User: The target is an anti-sigma factor antagonist from Streptomyces.

Target sequence: MVERTVDTAMHTYTVGDQFVLALRGELDLALALTLQPVMGEALPPRPGTVVVNLCQVSFMDCSGLALLCRLRERVNDRGGRLMLLSPRPVVRRLLRLAPLDERFVVIDRLLPARTLN

Starting minibinder: SGLERKVYEKLVELQKKDVPKSRIAQKLLQMEDDEEAIRMAREEIEKTDDELAREALELVLEQIERDS

The two are predicted to dock like this:
Amino acid sequence: MVERTVDTAMHTYTVGDQFVLALRGELDLALALTLQPVMGEALPPRPGTVVVNLCQVSFMDCSGLALLCRLRERVNDRGGRLMLLSPRPVVRRLLRLAPLDERFVVIDRLLPARTLN
Amino acid sequence: SGLERKVYEKLVELQKKDVPKSRIAQKLLQMEDDEEAIRMAREEIEKTDDELAREALELVLEQIERDS
């Protein structure tokens, strides 16, 4: 079931002012097609900082990267910014291959919740 | 770098043409054990009859060797 796949592959939570969209499993063409129509609905109207948590993503191909690019465009259109949480070095190798103008801000841990002071 | 761009563009091309080696090439790039990835890439290069797949695997191998 499409809903069952979305529930197991994606969940959301907040840390401070960061809206976290956590993905799980293999971010390939099949999952990208499943997630693309619903990821925008998961975003708040004015998301601020959106962090895509890739810590439980075991594999990502170019279709997965394209999904993340489209999500970034949607976040930017809502006035937010998108960052990727990926502490694993080998996942970062794929992210570095993207063209410079399409590269993501990658962090290895969530930002502290003290940006409002 | 020039190599990173070549790798990226070749993988996109391979995936658009729905070549089975596209997934293998991208998995090799994401292995934690670089020495095993290098060994497996060399085996796949020798086994493949598809020139596009061989070109992609050779670029992936070069990228892993540069990073390792």

Reply: All structures and binding outcomes here are computational predictions, and none has been measured.

User: What happens with Gln30Thr, Glu32Gln and Asp67Glu in the binder?

Reply: This variant ranks worse than the start, which is kept. Originally, Gln30 in helix 2 hydrogen-bonds to the backbone of target Met60, loop residue Glu32 pairs with target Arg88, and Asp67 in helix 4 pairs with target Arg93 and Arg96. The variant cannot be placed reliably, so blaming the shorter threonine or the lost charge is only inference.

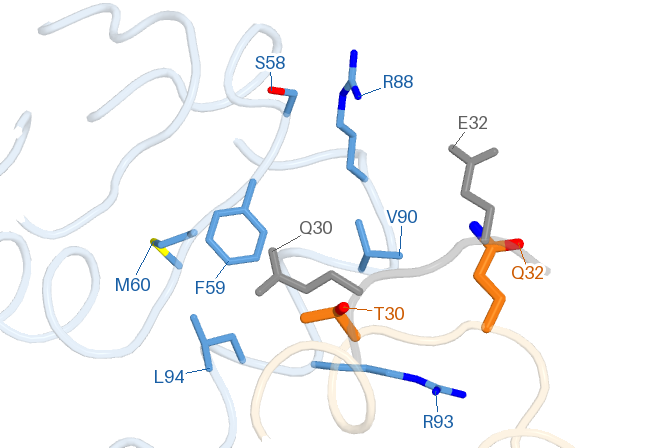
Gln30Thr and Glu32Gln near target Phe59, Met60 and Arg88, with old side chains gray, new ones orange and target residues blue. Here and below, any dashes link polar atoms that lie close in one sampled model; only those that persist from model to model count as bonds in the text.

User: What about Leu29Asp with Asp67Trp?

Reply: The pair is predicted to be very damaging. Leu29 in helix 2 lies against target Arg93 and hydrogen-bonds to it through its own backbone. Aspartate puts a charge in place of that nonpolar side chain, while tryptophan cannot keep the salt bridges of Asp67. Either could explain why no dependable binding mode emerges.

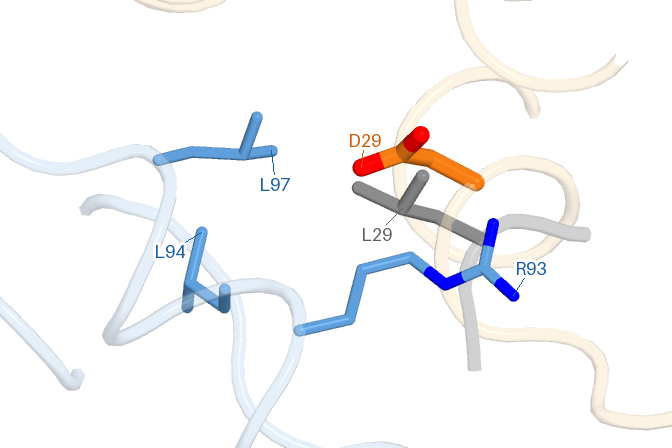
Leu29Asp beside target Arg93, Leu94 and Leu97.

User: And Leu11Asn, Leu29Gly and Gln63Asn?

Reply: Predicted affinity is far lower than for the start, and the binder's placement is uncertain. Leu11 in helix 1 only grazes target Cys62, while Gln63 in helix 4 rests on target Leu97. Losing two leucines may weaken nonpolar packing, and glycine tends to destabilize helices, but these effects cannot be separated.

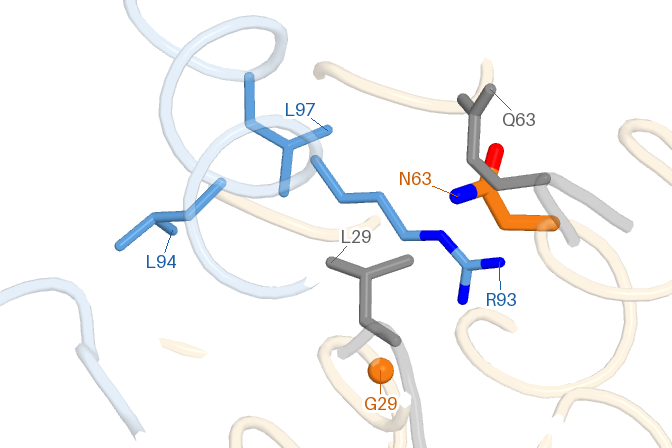
Leu29Gly and Gln63Asn near target Arg93, Leu94 and Leu97.

User: How do Arg23Gly and Glu32Asp fare?

Reply: They rank far worse than the start. Arg23 in helix 2 forms salt bridges with target Glu26 and Asp28 and leans on target Phe59, none of which glycine can reproduce. Aspartate keeps the charge of Glu32 but may fall short of target Arg88. There is no trustworthy model of the new complex to check this against.

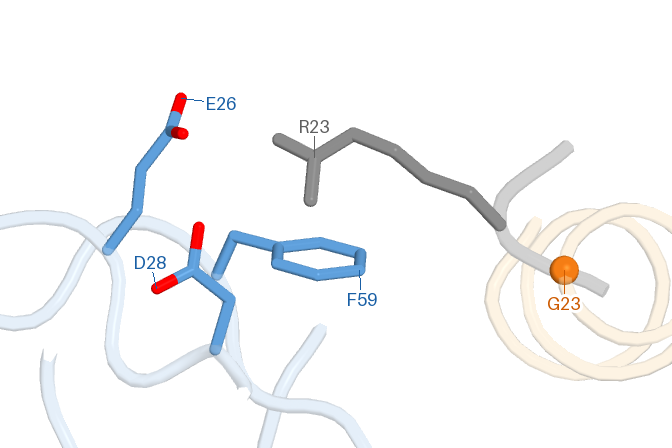
Arg23Gly with target Glu26, Asp28 and Phe59.

User: What do Gln26Lys, Lys27Ser and Glu32Trp do?

Reply: Together they are predicted to be severely damaging, so the start is retained. In helix 2, Gln26 hydrogen-bonds to the backbone of target Cys62, Lys27 pairs with target Glu26, and both touch target Phe59. The new contacts are unresolved, but serine and tryptophan lack the charges needed for the salt bridges at binder positions 27 and 32.

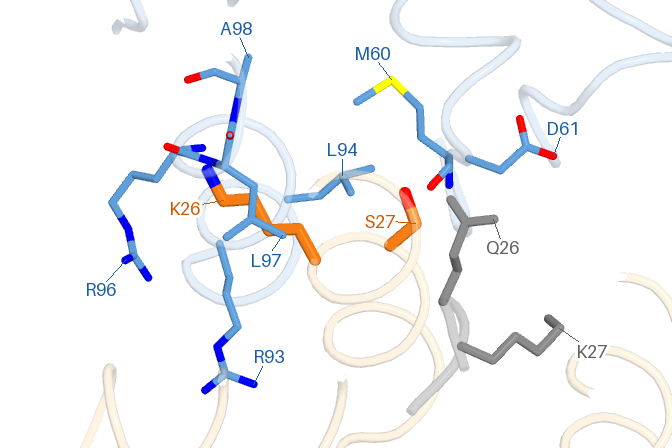
Gln26Lys and Lys27Ser, with the variant laid onto the earlier design's pose, shown with target Met60, Asp61, Arg93 and Leu94.

User: What about Val7Ile alone?

Reply: It is predicted to be advantageous and becomes the best design so far. This helix 1 position touches target Leu97 before and after, and isoleucine's extra carbon may fill the space beside that leucine better. Elsewhere, binder Tyr8 gains contact with target Cys62, while binder Glu4 loses its salt bridge to target Arg103.

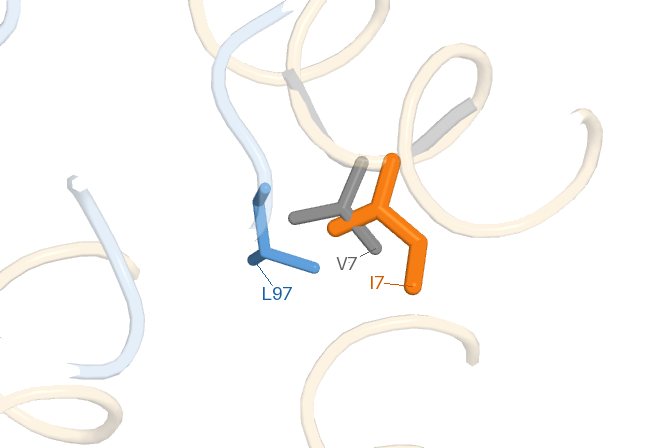
Val7Ile beside target Leu97.

User: Building on that, what happens with Met31Ala and Met40Ala?

Reply: The variant ranks far worse and is dropped. Loop position 31 only brushes target Arg93 with either side chain, and position 40 in helix 3 has no lasting target contact. Yet binder Ile7 and Tyr8 both lose their packing against target Leu97, although Glu4 regains target Arg103. The methionines may support the fold that positions helix 1.

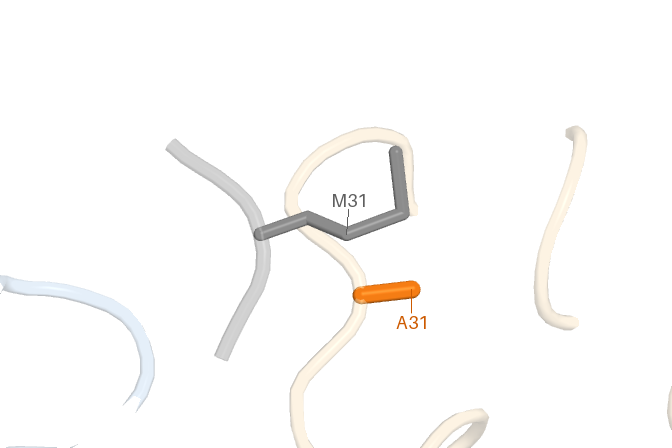
Met31Ala, with no target residue close enough to be drawn.

User: And Arg5Asn, Leu29Ser and Gln30Glu?

Reply: Predicted affinity is much lower, with no convincing bound arrangement. Arg5 in helix 1 is peripheral, but Leu29 sits against target Arg93 and Leu97, and Gln30 against target Phe59 and Val90. Serine offers little nonpolar surface, and glutamate cannot donate a hydrogen bond to the backbone of target Met60 as glutamine can. Both are plausible costs.

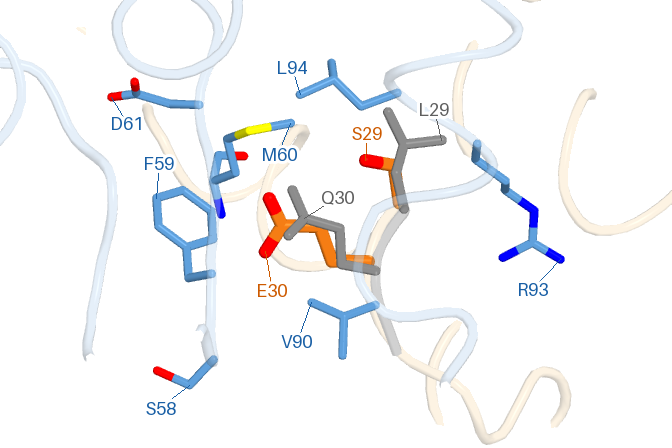
Gln30Glu and Leu29Ser, with the variant laid onto the earlier design's pose, near target Phe59, Met60, Val90 and Arg93.

User: How does Tyr8Met with Asp34Glu compare?

Reply: It ranks worse than the best design so far. Tyr8 in helix 1 spreads across target Cys62, Leu65, Leu94, Leu97, Ala98 and Pro99, of which methionine keeps only Leu65 and Leu97. Binder Gln30 also loses target Val90. Position 34 in helix 3 pairs with target Arg93 as either acid, so the missing ring is the likelier cause.

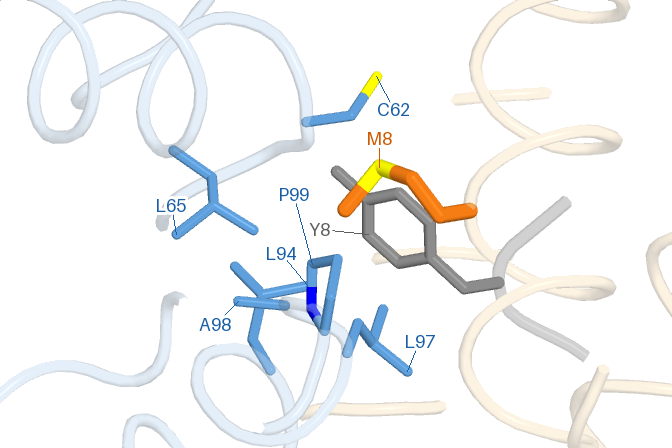
Tyr8Met among target Cys62, Leu65, Leu97 and Pro99.

User: What about Gln26Phe and Lys27Arg?

Reply: Predicted affinity is higher, and both mutations are carried forward with Ile7. Phe26 gives up the hydrogen bond to the backbone of target Cys62 but packs against that residue and target Leu94, while still touching target Phe59 and Asp61. Arg27 adds a salt bridge to target Glu26, which Lys27 lacks in the preceding design. Broader packing and charge pairing may both contribute, despite binder Gln30 losing target Val90.

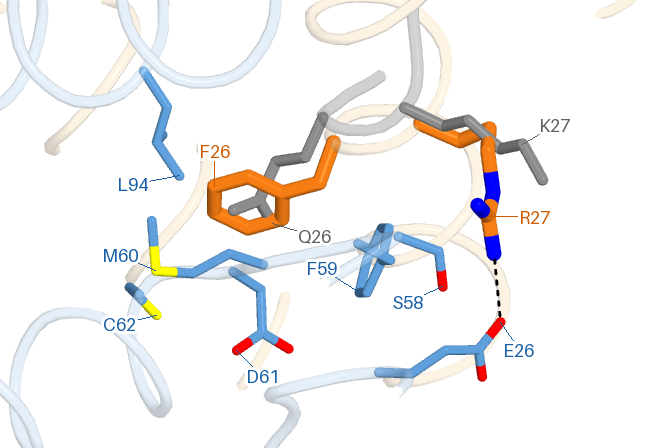
Gln26Phe and Lys27Arg with target Glu26, Phe59, Cys62 and Leu94.

User: What does Leu29Lys do by itself?

Reply: This mutation is predicted to be highly damaging. Leucine nestles against target Arg93 and Leu97, whereas the lysine variant finds no reliable position on the target. A positive charge is probably a poor match for a site between an arginine and a leucine.

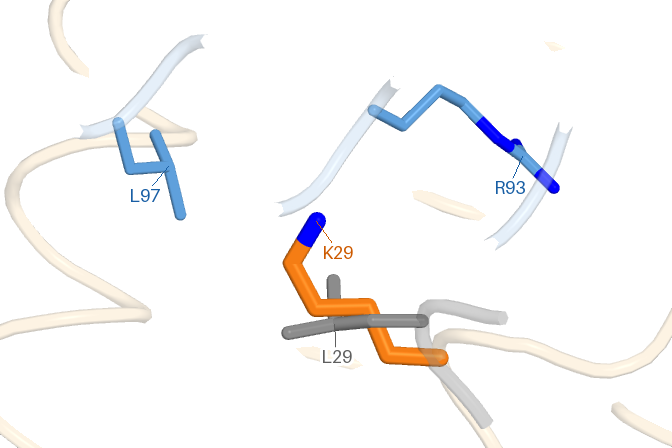
Leu29Lys next to target Arg93 and Leu97.

User: And Tyr8Phe, Val12Ile and Gln15His, all in helix 1?

Reply: They are predicted to be tolerated, ranking about the same, and are not adopted. Phe8 keeps target Leu65, Ala98 and Pro99 but loses Cys62 and Leu97. Ile12 loses valine's contact with target Cys62, which His15 now touches in place of glutamine's hydrogen bond to target Ser63. The tyrosine hydroxyl seems dispensable, though the changes could offset one another.

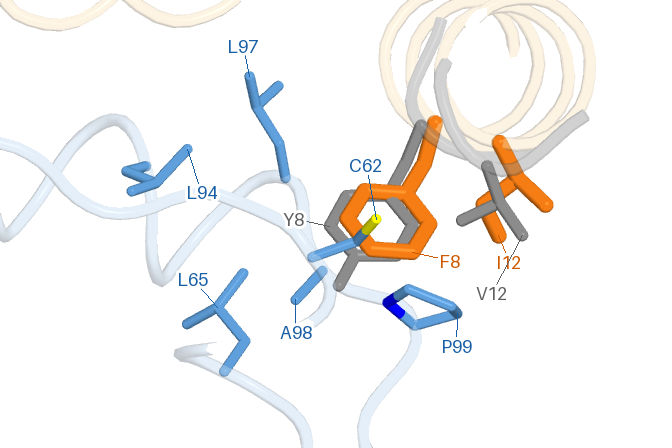
Tyr8Phe and Val12Ile near target Cys62, Leu65, Ala98 and Pro99.

User: How about Arg5Lys, Pro20Ala and Arg27Met?

Reply: Predicted affinity is essentially unchanged, so the best design so far stands. Position 5 loses a faint contact with target Pro99, and position 20 in helix 2 has no steady contact either way. Met27 gives up the salt bridge to target Glu26 and only skims target Phe59, suggesting that this charge pair is not essential.

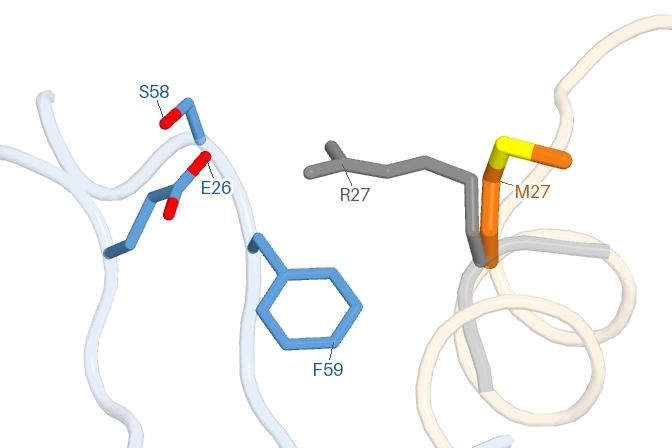
Arg27Met beside target Glu26, Ser58 and Phe59.

User: What happens with Gln15Gly?

Reply: It ranks about level and is not kept. The hydrogen bond from Gln15 to target Ser63 disappears, and glycine makes no lasting contact in its place. That bond apparently adds little, perhaps because water can satisfy the same groups.

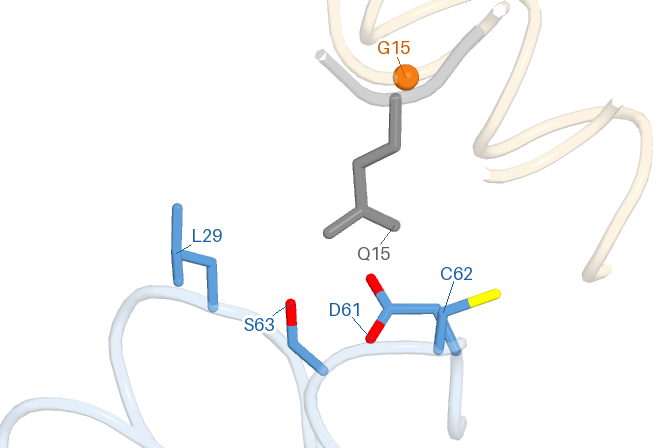
Gln15Gly near target Asp61, Cys62 and Ser63.

User: What about Val12Lys, Met31Ile and Gln63Tyr?

Reply: The combination ranks better and becomes the best design so far. Tyr63 keeps glutamine's contact with target Leu97, lies against target Arg93, and hydrogen-bonds to that arginine's backbone and to target Arg96. Lys12 still touches target Cys62, and Ile31 remains marginal. Elsewhere, binder Glu4, Leu29 and Ile64 gain target Arg103, Leu94 and Arg93 respectively, while Tyr8 loses target Ala98. The new ring and hydroxyl offer a plausible explanation, but no variant isolates them.

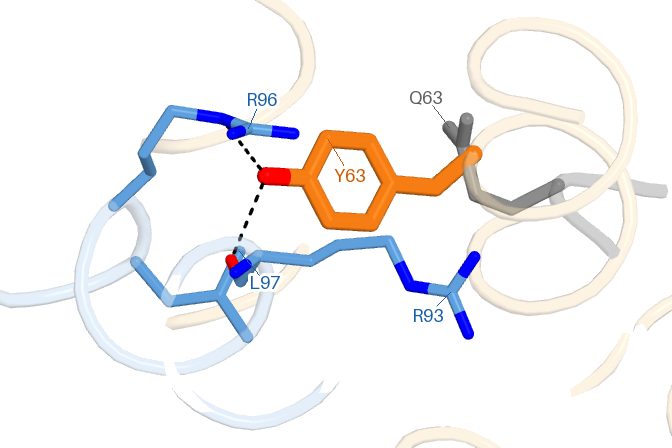
Gln63Tyr with target Arg93, Arg96 and Leu97.

User: And Glu4Ala with Glu32Val?

Reply: Predicted affinity is far lower. Glu4 in helix 1 pairs with target Arg96 and Arg103, whereas alanine touches only target Leu97. Val32 loses glutamate's contacts with target Arg88 and Val90. The binder shifts, and the Asp34 salt bridge and Tyr63 hydrogen bonds go too, suggesting that one or both glutamates help hold it in register.

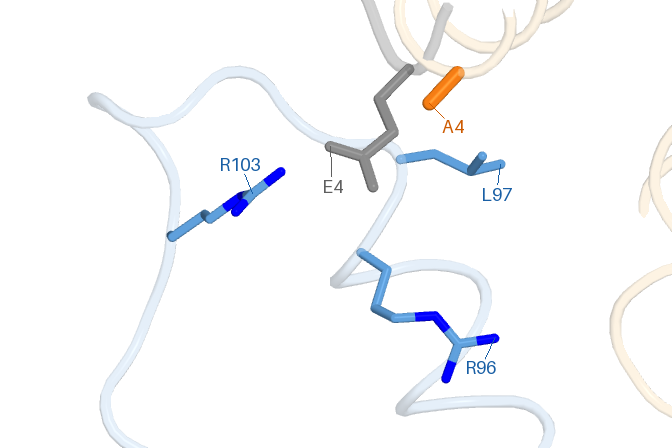
Glu4Ala near target Arg96, Leu97 and Arg103.

User: How does Leu29Phe fare?

Reply: It ranks far worse, so leucine stays. The ring touches target Arg93 and Leu97 as well as Leu94, but the backbone hydrogen bond to Arg93 is lost, as are the salt bridges from binder Glu4 and Arg27. The extra bulk may disturb the wider fit, so being nonpolar is apparently not enough here.

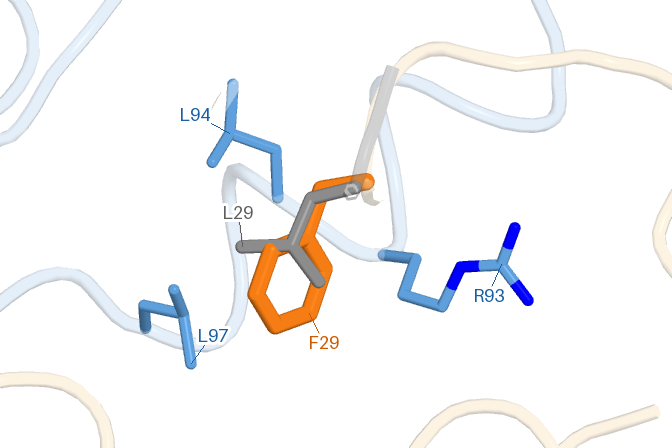
Leu29Phe among target Arg93, Leu94 and Leu97.

User: Which design is best overall, and what does this target want from a binder?

Reply: The best design carries Val7Ile, Val12Lys, Gln26Phe, Lys27Arg, Met31Ile and Gln63Tyr. It ranks far better than the start, and its interface is predicted with confidence.

Final sequence: SGLERKIYEKLKELQKKDVPKSRIAFRLLQIEDDEEAIRMAREEIEKTDDELAREALELVLEYIERDS

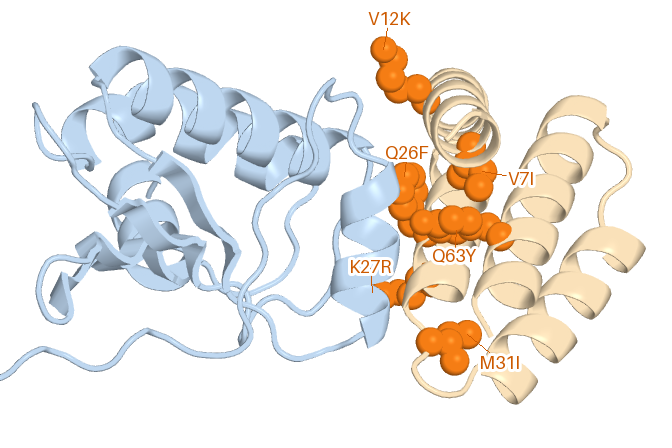
The final complex, with the target pale blue, the binder pale orange and side chains that differ from the start as orange spheres.

The predictions favor well-fitted packing over target Phe59, Cys62, Leu65, Leu94 and Leu97. On the binder, that means isoleucine at 7, an aromatic ring at 8 and leucine at 29, where lysine and phenylalanine are each very damaging alone. Phe26 and Tyr63 extend this surface, although each arrives with other mutations, and Gln30 supplies a hydrogen bond to the target backbone.

Around that center, the predictions favor complementary charges: binder Glu4, Glu32, Asp34 and Asp67 facing the cluster of target Arg88, Arg93, Arg96 and Arg103, and binder Arg23 facing target Glu26. This evidence comes from combined mutations, but every variant that replaces Glu32 ranks lower. Binder positions 5, 12, 15, 20 and 27 appear more forgiving. The changes to avoid are replacing Leu29, stripping away those complementary charges, and trimming positions 31 and 40 to alanine together, even though they hardly meet the target.